Mutating a nanobody against a DUF3024 domain-containing protein

The target was a DUF3024 domain-containing protein from Flavilitoribacter nigricans: MLEKVAQIFKLQHRNQHLYVMEEKQALAKARYYAMEYVEENRPPLHLRDKVDLGFSLDNRELRIFEIRPVYNDPEIKIESDVARAKYIKSRDIWKVYWKRANGNWEPYRPGGDSEVDDITEFFSLLDEDKYGAFWG

The starting nanobody, numbered sequentially along its chain, was: QVQLQESGGGLVQAGGSLRLSCAASGSKARIYAFGWYRQAPGKEREQVAGIRDDGSTNYADSVKGRFTISRDNDTVYLQMNSLKPEDTAVYYCAANKFDLPLGEDEYAYWGQGTQVTVSS

Predicted complex (target, then binder):
Amino acid sequence: MLEKVAQIFKLQHRNQHLYVMEEKQALAKARYYAMEYVEENRPPLHLRDKVDLGFSLDNRELRIFEIRPVYNDPEIKIESDVARAKYIKSRDIWKVYWKRANGNWEPYRPGGDSEVDDITEFFSLLDEDKYGAFWG
Amino acid sequence: QVQLQESGGGLVQAGGSLRLSCAASGSKARIYAFGWYRQAPGKEREQVAGIRDDGSTNYADSVKGRFTISRDNDTVYLQMNSLKPEDTAVYYCAANKFDLPLGEDEYAYWGQGTQVTVSS
Repeated sequence: MLEKVAQIFKLQHRNQHLYVMEEKQALAKARYYAMEYVEENRPPLHLRDKVDLGFSLDNRELRIFEIRPVYNDPEIKIESDVARAKYIKSRDIWKVYWKRANGNWEPYRPGGDSEVDDITEFFSLLDEDKYGAFWG
Repeated sequence: QVQLQESGGGLVQAGGSLRLSCAASGSKARIYAFGWYRQAPGKEREQVAGIRDDGSTNYADSVKGRFTISRDNDTVYLQMNSLKPEDTAVYYCAANKFDLPLGEDEYAYWGQGTQVTVSS
């Protein structure tokens, strides 16, 4: 009885450590590849006051966005969201979203499934942009 | 980031045709817009044609009805028919990856150019 309970508790504790390590690795990888993606795809320096590319990674959520001046005021910049990936720690996967013209986020299902196992697949979907969902 | 390479230029007699090609490489993101520009000796560079990701096109008045721009993924073409000596110029491919309110000088990436010479 006590040995079974101790073994179950030990397995639960080990699984909790695995989830924490997997999340840390997944988020670190996402930050690295998002930085690389933005730098590789942003416009030349002299055009960046008209449009630029950026990302944020907060609360297990990666956002890719364009940075543009507001109408009639070049001093004020806004983020125009392009894509979102949310990390699901219990399954060690990312859910991918695109933004509709009405401003709502919708799961991106090019083959019926909005999930990717690795964040590099998310960036491959952005590059492919099969239906013009991300870049228009 | 994006490299553009033109091809298809050369010498042609007036009334003839040429087809220019421009291949984009080094970018994995979709090219939003392509343009063809030309510059004759002693003249300012002018836009000849443009094409956007939705397939919409525009042309300079001097080439309407004679030139056709088209694209196939990351390759843009310019079919030039009924060529005239005044079409003689270096032709440049230009591209952007982002929707910008594009003026003539606001394309992000440019090719090296290809010479088109139309003899009388």

All structures and binding effects were computed, and none was tested experimentally.

With the binder mutations Lys28Tyr in CDR1 and Phe98Asp in CDR3, predicted binding suffered. Neither this mutant nor the starting nanobody could be placed reliably on the target, so contacts could not explain the decline. The parent sequence, meaning the best design so far, stayed as it was.

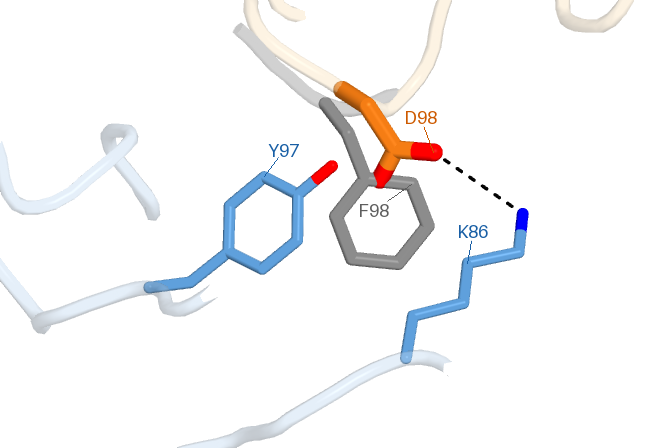
Phe98Asp near target Lys86 and Tyr97, with the old binder laid onto the new pose, the old side chain gray, the new one orange and target residues blue. Only one of the repeated predictions is pictured each time, with dashes for its possible hydrogen bonds; the text goes by what most predictions agree on, which may be fewer bonds.

The computed effect of Gly26Arg in CDR1 and Asp99Gln in CDR3 was to reduce target engagement. Both mutations shifted the loops toward positive charge, but the binding mode remained uncertain and offered no structural explanation. Neither was kept.

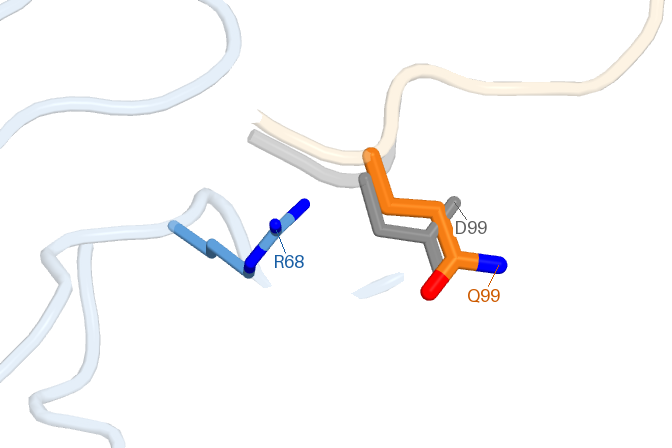
Asp99Gln beside target Arg68.

Relative to the parent sequence, Lys28Arg and Asp99Arg left the predicted association about the same. The mutant did adopt a defined pose: Arg28 formed salt bridges with target Glu40 and Asp127 and lay against target Asn41, while Arg99 made a backbone hydrogen bond to target Arg68. Arginine suited those acidic helix residues chemically, yet the pair brought no net gain and was dropped.

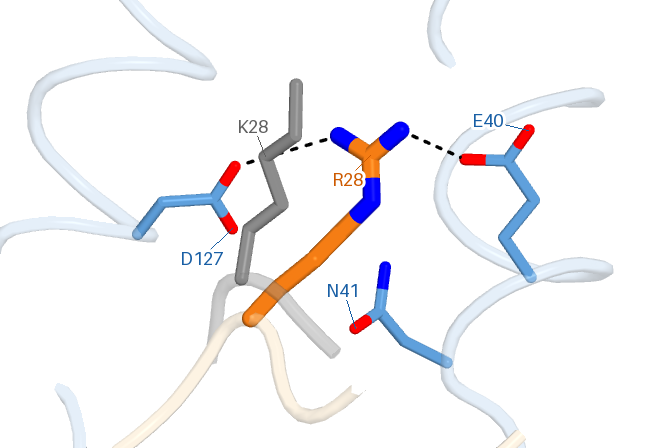
Lys28Arg with target Glu40, Asn41 and Asp127.

Against the parent sequence, Phe98Lys and Glu106Ile in CDR3 were predicted to make a poorer binder. With no dependable pose before or after, the loss could not be traced to contacts, and the starting sequence stood.

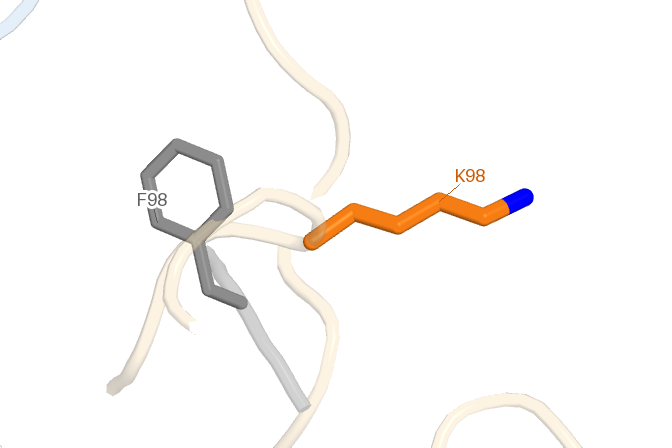
Phe98Lys, with the old binder laid onto the new pose and no target residue close enough to draw.

Taken together, Leu100Tyr and Pro101Arg in CDR3 appeared to favor binding in the model. A defined pose emerged in which Tyr100 rested on target Pro43 and Val51, its backbone hydrogen-bonded to target Arg68. Arg101 formed a salt bridge with target Glu66, although it also lay against the like-charged Arg68. A broad ring on nonpolar loop residues and a new charge pair could each have helped, as could removing proline's backbone constraint. Both mutations were carried forward.

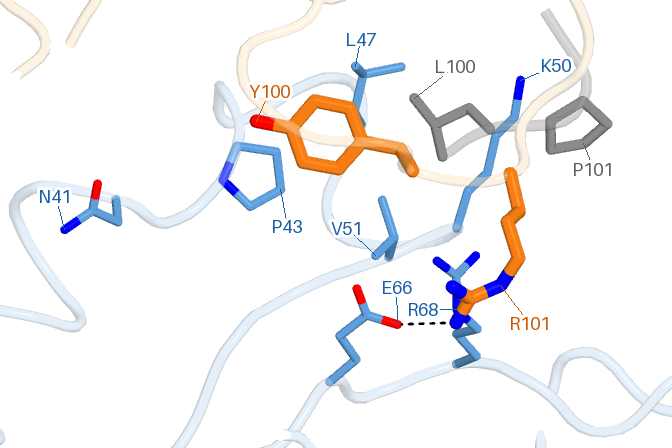
Leu100Tyr and Pro101Arg among target Pro43, Val51, Glu66 and Arg68.

With Glu106Leu and Tyr109Ala, predicted binding suffered badly. In the new parent's CDR3, Glu106 had formed a salt bridge with target Lys50, and Tyr109 had leaned on target Pro44. Leucine could not pair with lysine, and alanine had no ring to cover proline. Either loss might explain why the mutant, which was discarded, had no settled pose.

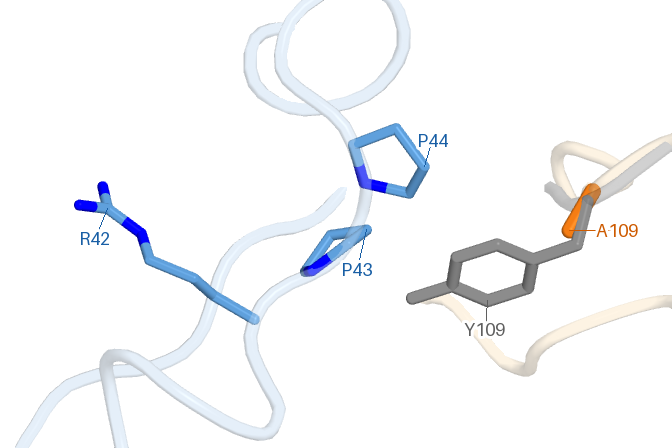
Tyr109Ala near target Arg42, Pro43 and Pro44, with the mutant laid onto the earlier pose.

The modeled effect of Phe98His and Arg101Gly was reduced target engagement. Phe98 had sat against target Asn41 and Trp135, while Arg101 had paired with target Glu66. Histidine offered a smaller, more polar ring, and glycine removed the charge while probably loosening the loop. The pose became uncertain, and the parent sequence stood.

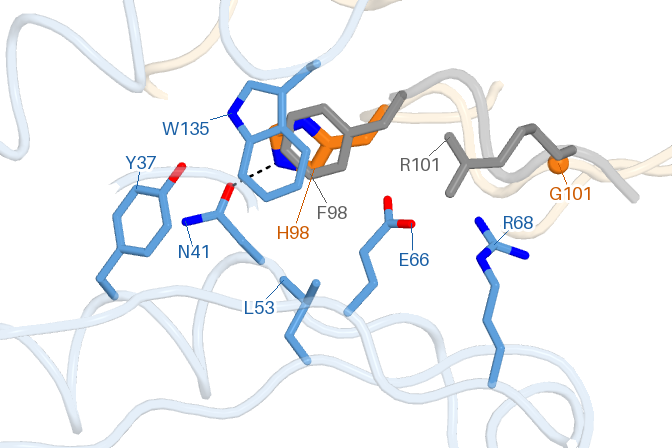
Phe98His and Arg101Gly with target Asn41, Glu66, Arg68 and Trp135.

Relative to the parent sequence, Lys28Arg in CDR1 and Asp53Leu in CDR2 strengthened the predicted association. Their own contacts explained little. Arg28 only grazed target Asp127, as lysine had, and binder Leu53 made no steady contact where aspartate had brushed target Gly136. Elsewhere, binder Arg30 gained a hydrogen bond to the backbone of target Glu128, suggesting an indirect benefit that could not be assigned to either mutation. Both were kept.

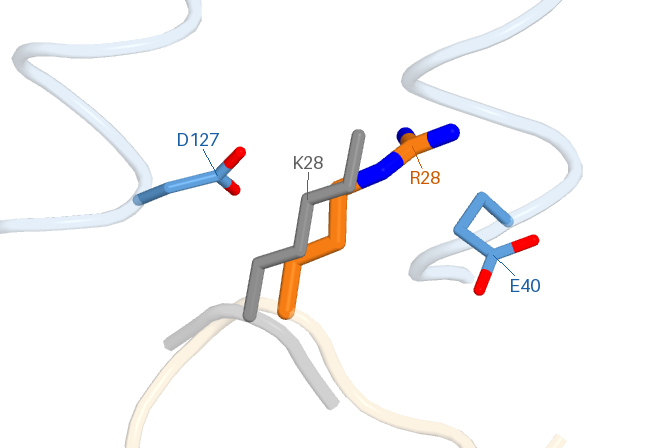
Lys28Arg with target Glu40 and Asp127.

Against this parent sequence, Phe98Ile and Tyr100Pro were predicted to make a far poorer binder. Phe98 had contacted target Asn41 and Trp135, and Tyr100 had covered target Pro43 and Val51. Proline lacks both an aromatic ring and an amide hydrogen, so it may have disrupted that packing and the backbone bond to target Arg68. The mutant could not be placed reliably and was dropped.

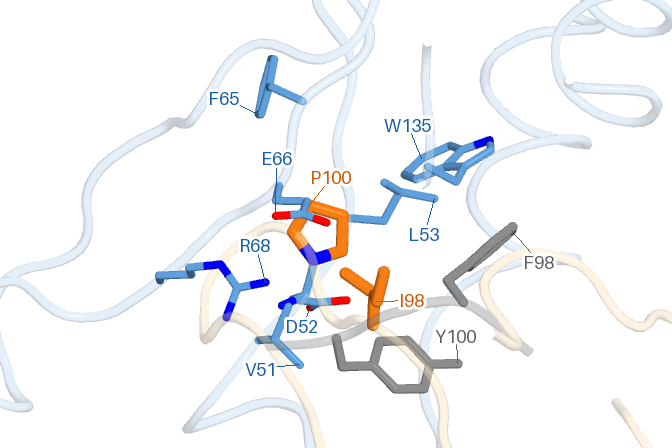
Phe98Ile and Tyr100Pro near target Val51, Arg68 and Trp135, overlaid on the earlier pose.

As a pair, Arg28Leu and Phe98Leu appeared to disfavor modeled binding strongly. Arg28 had made only glancing contact with target Asp127, though its charge may have suited that acidic neighborhood. Leu98 remained hydrophobic but lacked the flat ring that had met target Asn41 and Trp135. No clear pose remained to separate these explanations, and neither mutation was retained.

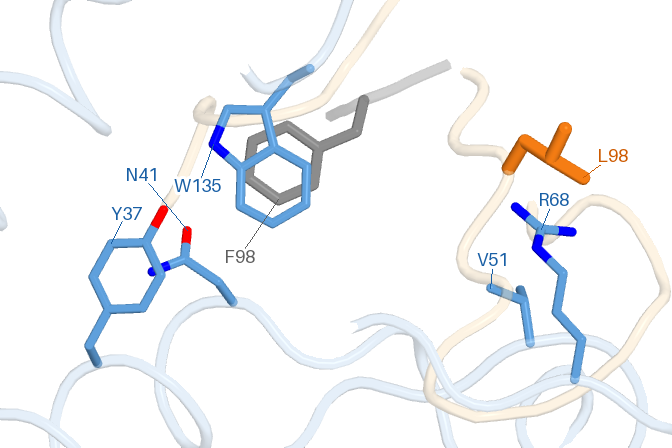
Phe98Leu near target Tyr37, Asn41 and Trp135, overlaid on the earlier pose.

With Tyr32Thr in CDR1 and Tyr109His in CDR3, predicted binding fell sharply. Tyr32 had merely brushed target Gly136, whereas Tyr109 had rested on target Pro44. Histidine may have covered that proline less well, or Tyr32 may have supported the binder's own loops. The pose lost definition, and the parent sequence stood.

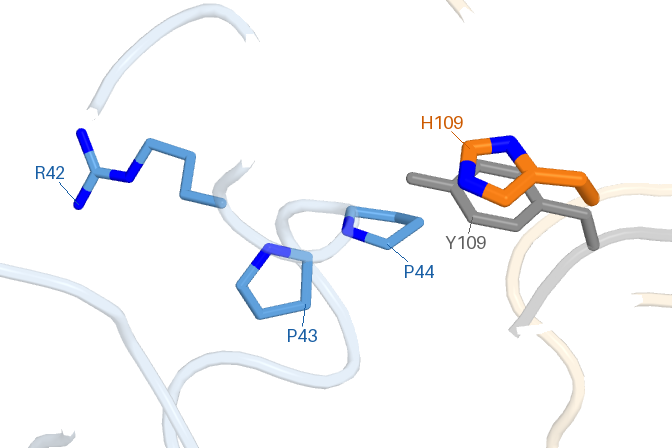
Tyr109His beside target Arg42, Pro43 and Pro44.

The computed effect of Leu102Phe and Tyr107Lys in CDR3 was greatly reduced engagement. Leu102 had nestled among target Leu47, Lys50 and Val51, where a larger, rigid ring may have fitted poorly. Tyr107 had only skimmed target His46, but its replacement could also have contributed. The mutant had no reliable placement and was set aside.

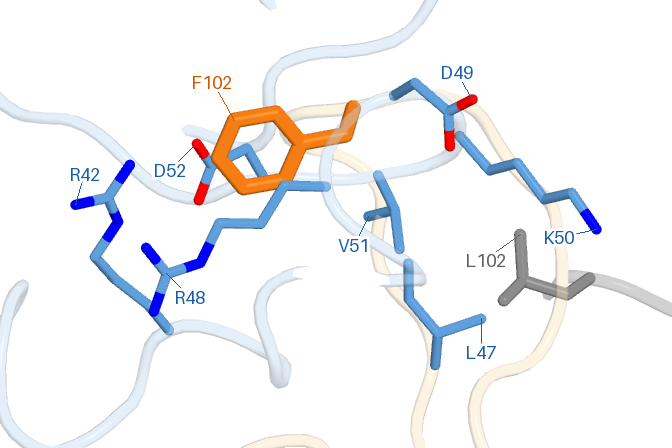
Leu102Phe near target Leu47, Lys50 and Val51, overlaid on the earlier pose.

Relative to the parent sequence, Phe98Pro and Tyr109Asp greatly weakened the predicted association. They removed the rings that had met target Asn41 and Trp135 at one spot and target Pro44 at another. Proline probably constrained CDR3, while aspartate was an unlikely partner for a nonpolar surface. The binding mode became unclear, and both were dropped.

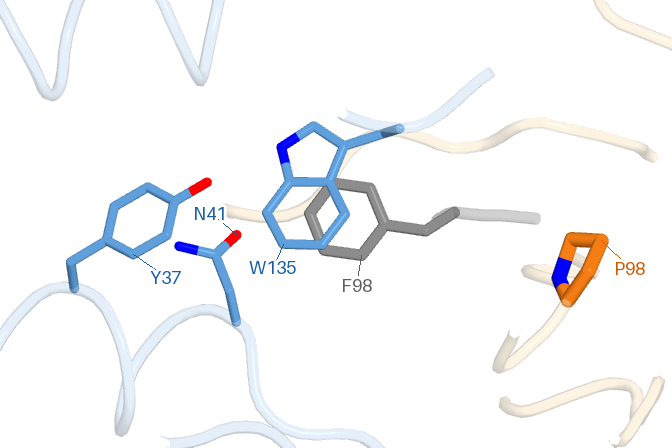
Phe98Pro near target Tyr37, Asn41 and Trp135, overlaid on the earlier pose.

Against the parent sequence, Asp99Ser and Tyr107Lys were predicted to make a much poorer binder. The old contacts were too faint to explain the loss of a defined pose: Asp99 had grazed target Glu66 and Trp135, and Tyr107 target His46. Both mutants carrying Tyr107Lys fared badly, suggesting that tyrosine supported the loop, although neither isolated it. The parent was retained.

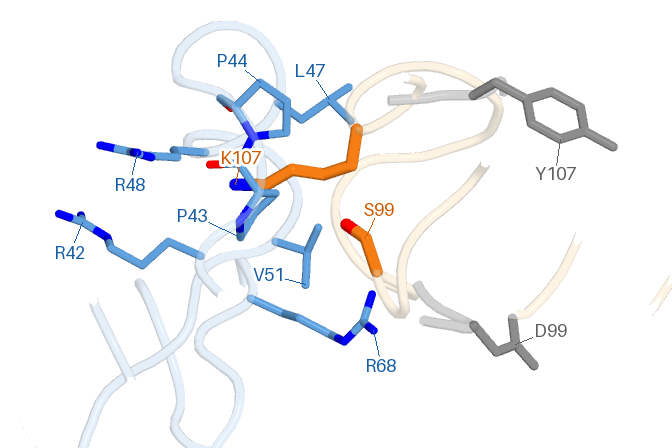
Asp99Ser and Tyr107Lys near target Pro44, Leu47 and Arg68, overlaid on the earlier pose.

Taken together, Phe98Ile and Asp99Ala appeared to favor modeled binding strongly. Where phenylalanine had met target Asn41 and Trp135, Ile98 lay against target Asp127, Asp129 and Trp135. Ala99 settled onto that same tryptophan, which aspartate had hardly reached, plausibly because a methyl group is easier to bury than a carboxylate.

The interface also shifted elsewhere. Binder Arg30 gained a main-chain hydrogen bond with the backbone of target Asp127 and packing against target Glu128, and Tyr100 reached target Leu53 while losing its backbone bond to target Arg68. Arg101 gave up both its salt bridge with target Glu66 and its close approach to the charge of Arg68. Since Phe98Ile had fared badly alongside Tyr100Pro, the accompanying mutation evidently mattered. Ile98 and Ala99 both entered the parent sequence.

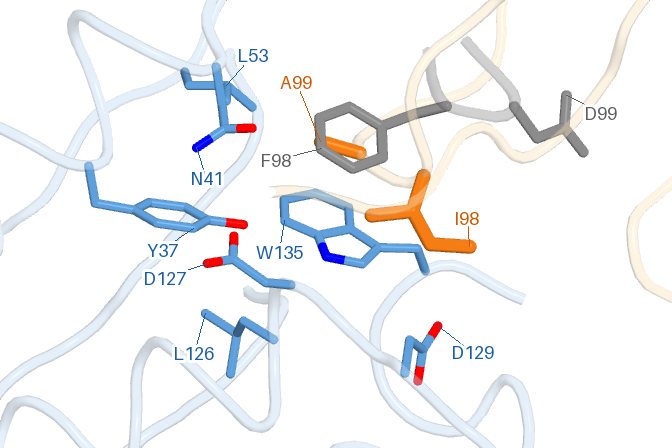
Phe98Ile and Asp99Ala among target Asn41, Asp127, Asp129 and Trp135.

With Gly26Ala and Arg30Tyr in CDR1, predicted binding suffered severely. Gly26 had only skirted target Glu40, but Arg30 had hydrogen-bonded to the target backbone at Asp127 and Glu128. Losing arginine's flexible reach seemed the likelier reason the pose became uncertain, though replacing glycine could also have strained the loop. Neither was kept.

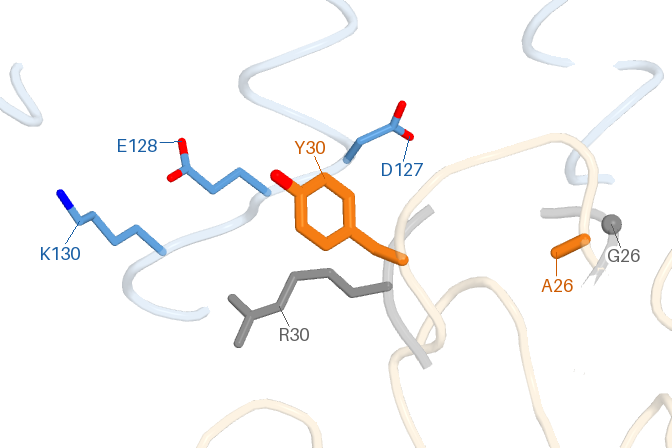
Arg30Tyr and Gly26Ala with target Asp127, Glu128 and Lys130.

The modeled effect of Ala99His and Arg101Gln was a large reduction in engagement, although a defined pose survived. His99 kept alanine's contact with target Trp135, reached target Asn41 and Leu53, and hydrogen-bonded to target Tyr37 and Asp127. Arg101 had rested on Trp135, bonded to the backbone of target Gly136 and used its own backbone to bond to target Arg68; Gln101 only bonded to the backbones of Trp135 and Gly136. Meanwhile, binder Lys97 lost its salt bridge with target Glu40, and Tyr100 left target Leu53. The bulkier histidine may have gained contacts at its neighbors' expense. The mutant was dropped.

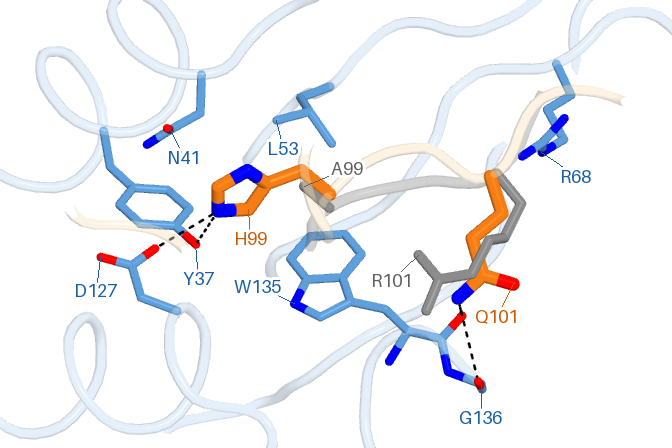
Ala99His and Arg101Gln among target Tyr37, Arg68, Asp127, Trp135 and Gly136.

Relative to the parent sequence, Tyr100Ala and Leu102Ala greatly weakened the predicted association. Tyr100 had covered target Pro43, Val51 and Leu53, and Leu102 had met target Leu47. Alanines were presumably too short to span this hydrophobic patch. No dependable pose remained, and the parent stood.

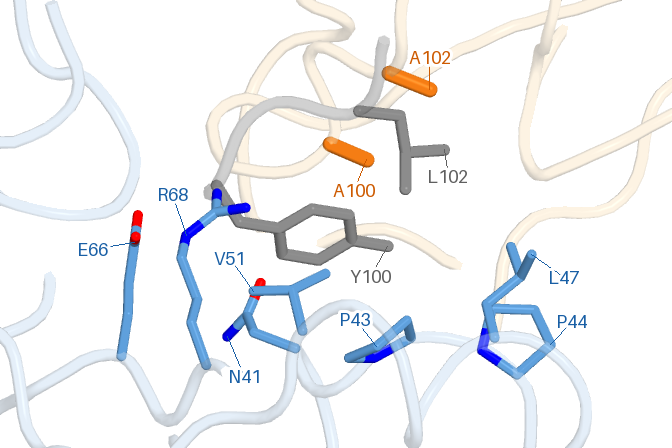
Tyr100Ala and Leu102Ala near target Pro43, Leu47 and Val51, overlaid on the earlier pose.

The best design carried Lys28Arg, Asp53Leu, Phe98Ile, Asp99Ala, Leu100Tyr and Pro101Arg, had a confidently modeled interface, and was predicted to bind far better than the start.

Its sequence was: QVQLQESGGGLVQAGGSLRLSCAASGSRARIYAFGWYRQAPGKEREQVAGIRLDGSTNYADSVKGRFTISRDNDTVYLQMNSLKPEDTAVYYCAANKIAYRLGEDEYAYWGQGTQVTVSS

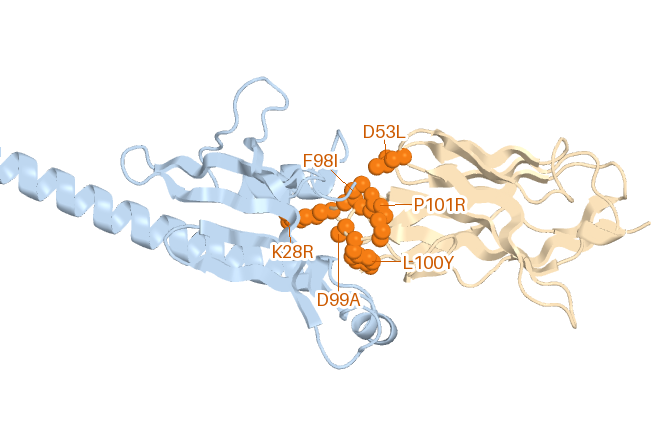
The whole final complex, with the target pale blue, the binder pale orange and side chains that differ from the start as orange spheres.

The predictions favored an interface carried mainly by CDR3, with carefully sized nonpolar side chains. Isoleucine at 98 and a small alanine at 99 together fitted target Trp135. Tyrosine at 100 and leucine at 102 covered the patch of target Pro43, Leu47, Val51 and Leu53, while binder Ala108 and Tyr109 rested on target Pro44.

Around that packing, the models favored long, charged side chains on the binder: Lys97 for target Glu40 and Asn41, Glu106 for target Lys50, and Arg101 along target Trp135 and Gly136. In CDR1, Ala29 and Arg30 held the target at Asp127 and Glu128. Binder Arg28 and Leu53 helped as a pair despite making little direct contact.

The predictions disfavored mutants that put proline at 98 or 100, removed the tyrosines at 100, 107 or 109, changed the size of Leu102, or neutralized Arg30, Arg101 or Glu106. Because the mutations always came in pairs, these individual preferences remained inferences. Overall, the models favored close hydrophobic fit with its polar surroundings preserved, and new hydrogen bonds or salt bridges alone did not ensure a gain.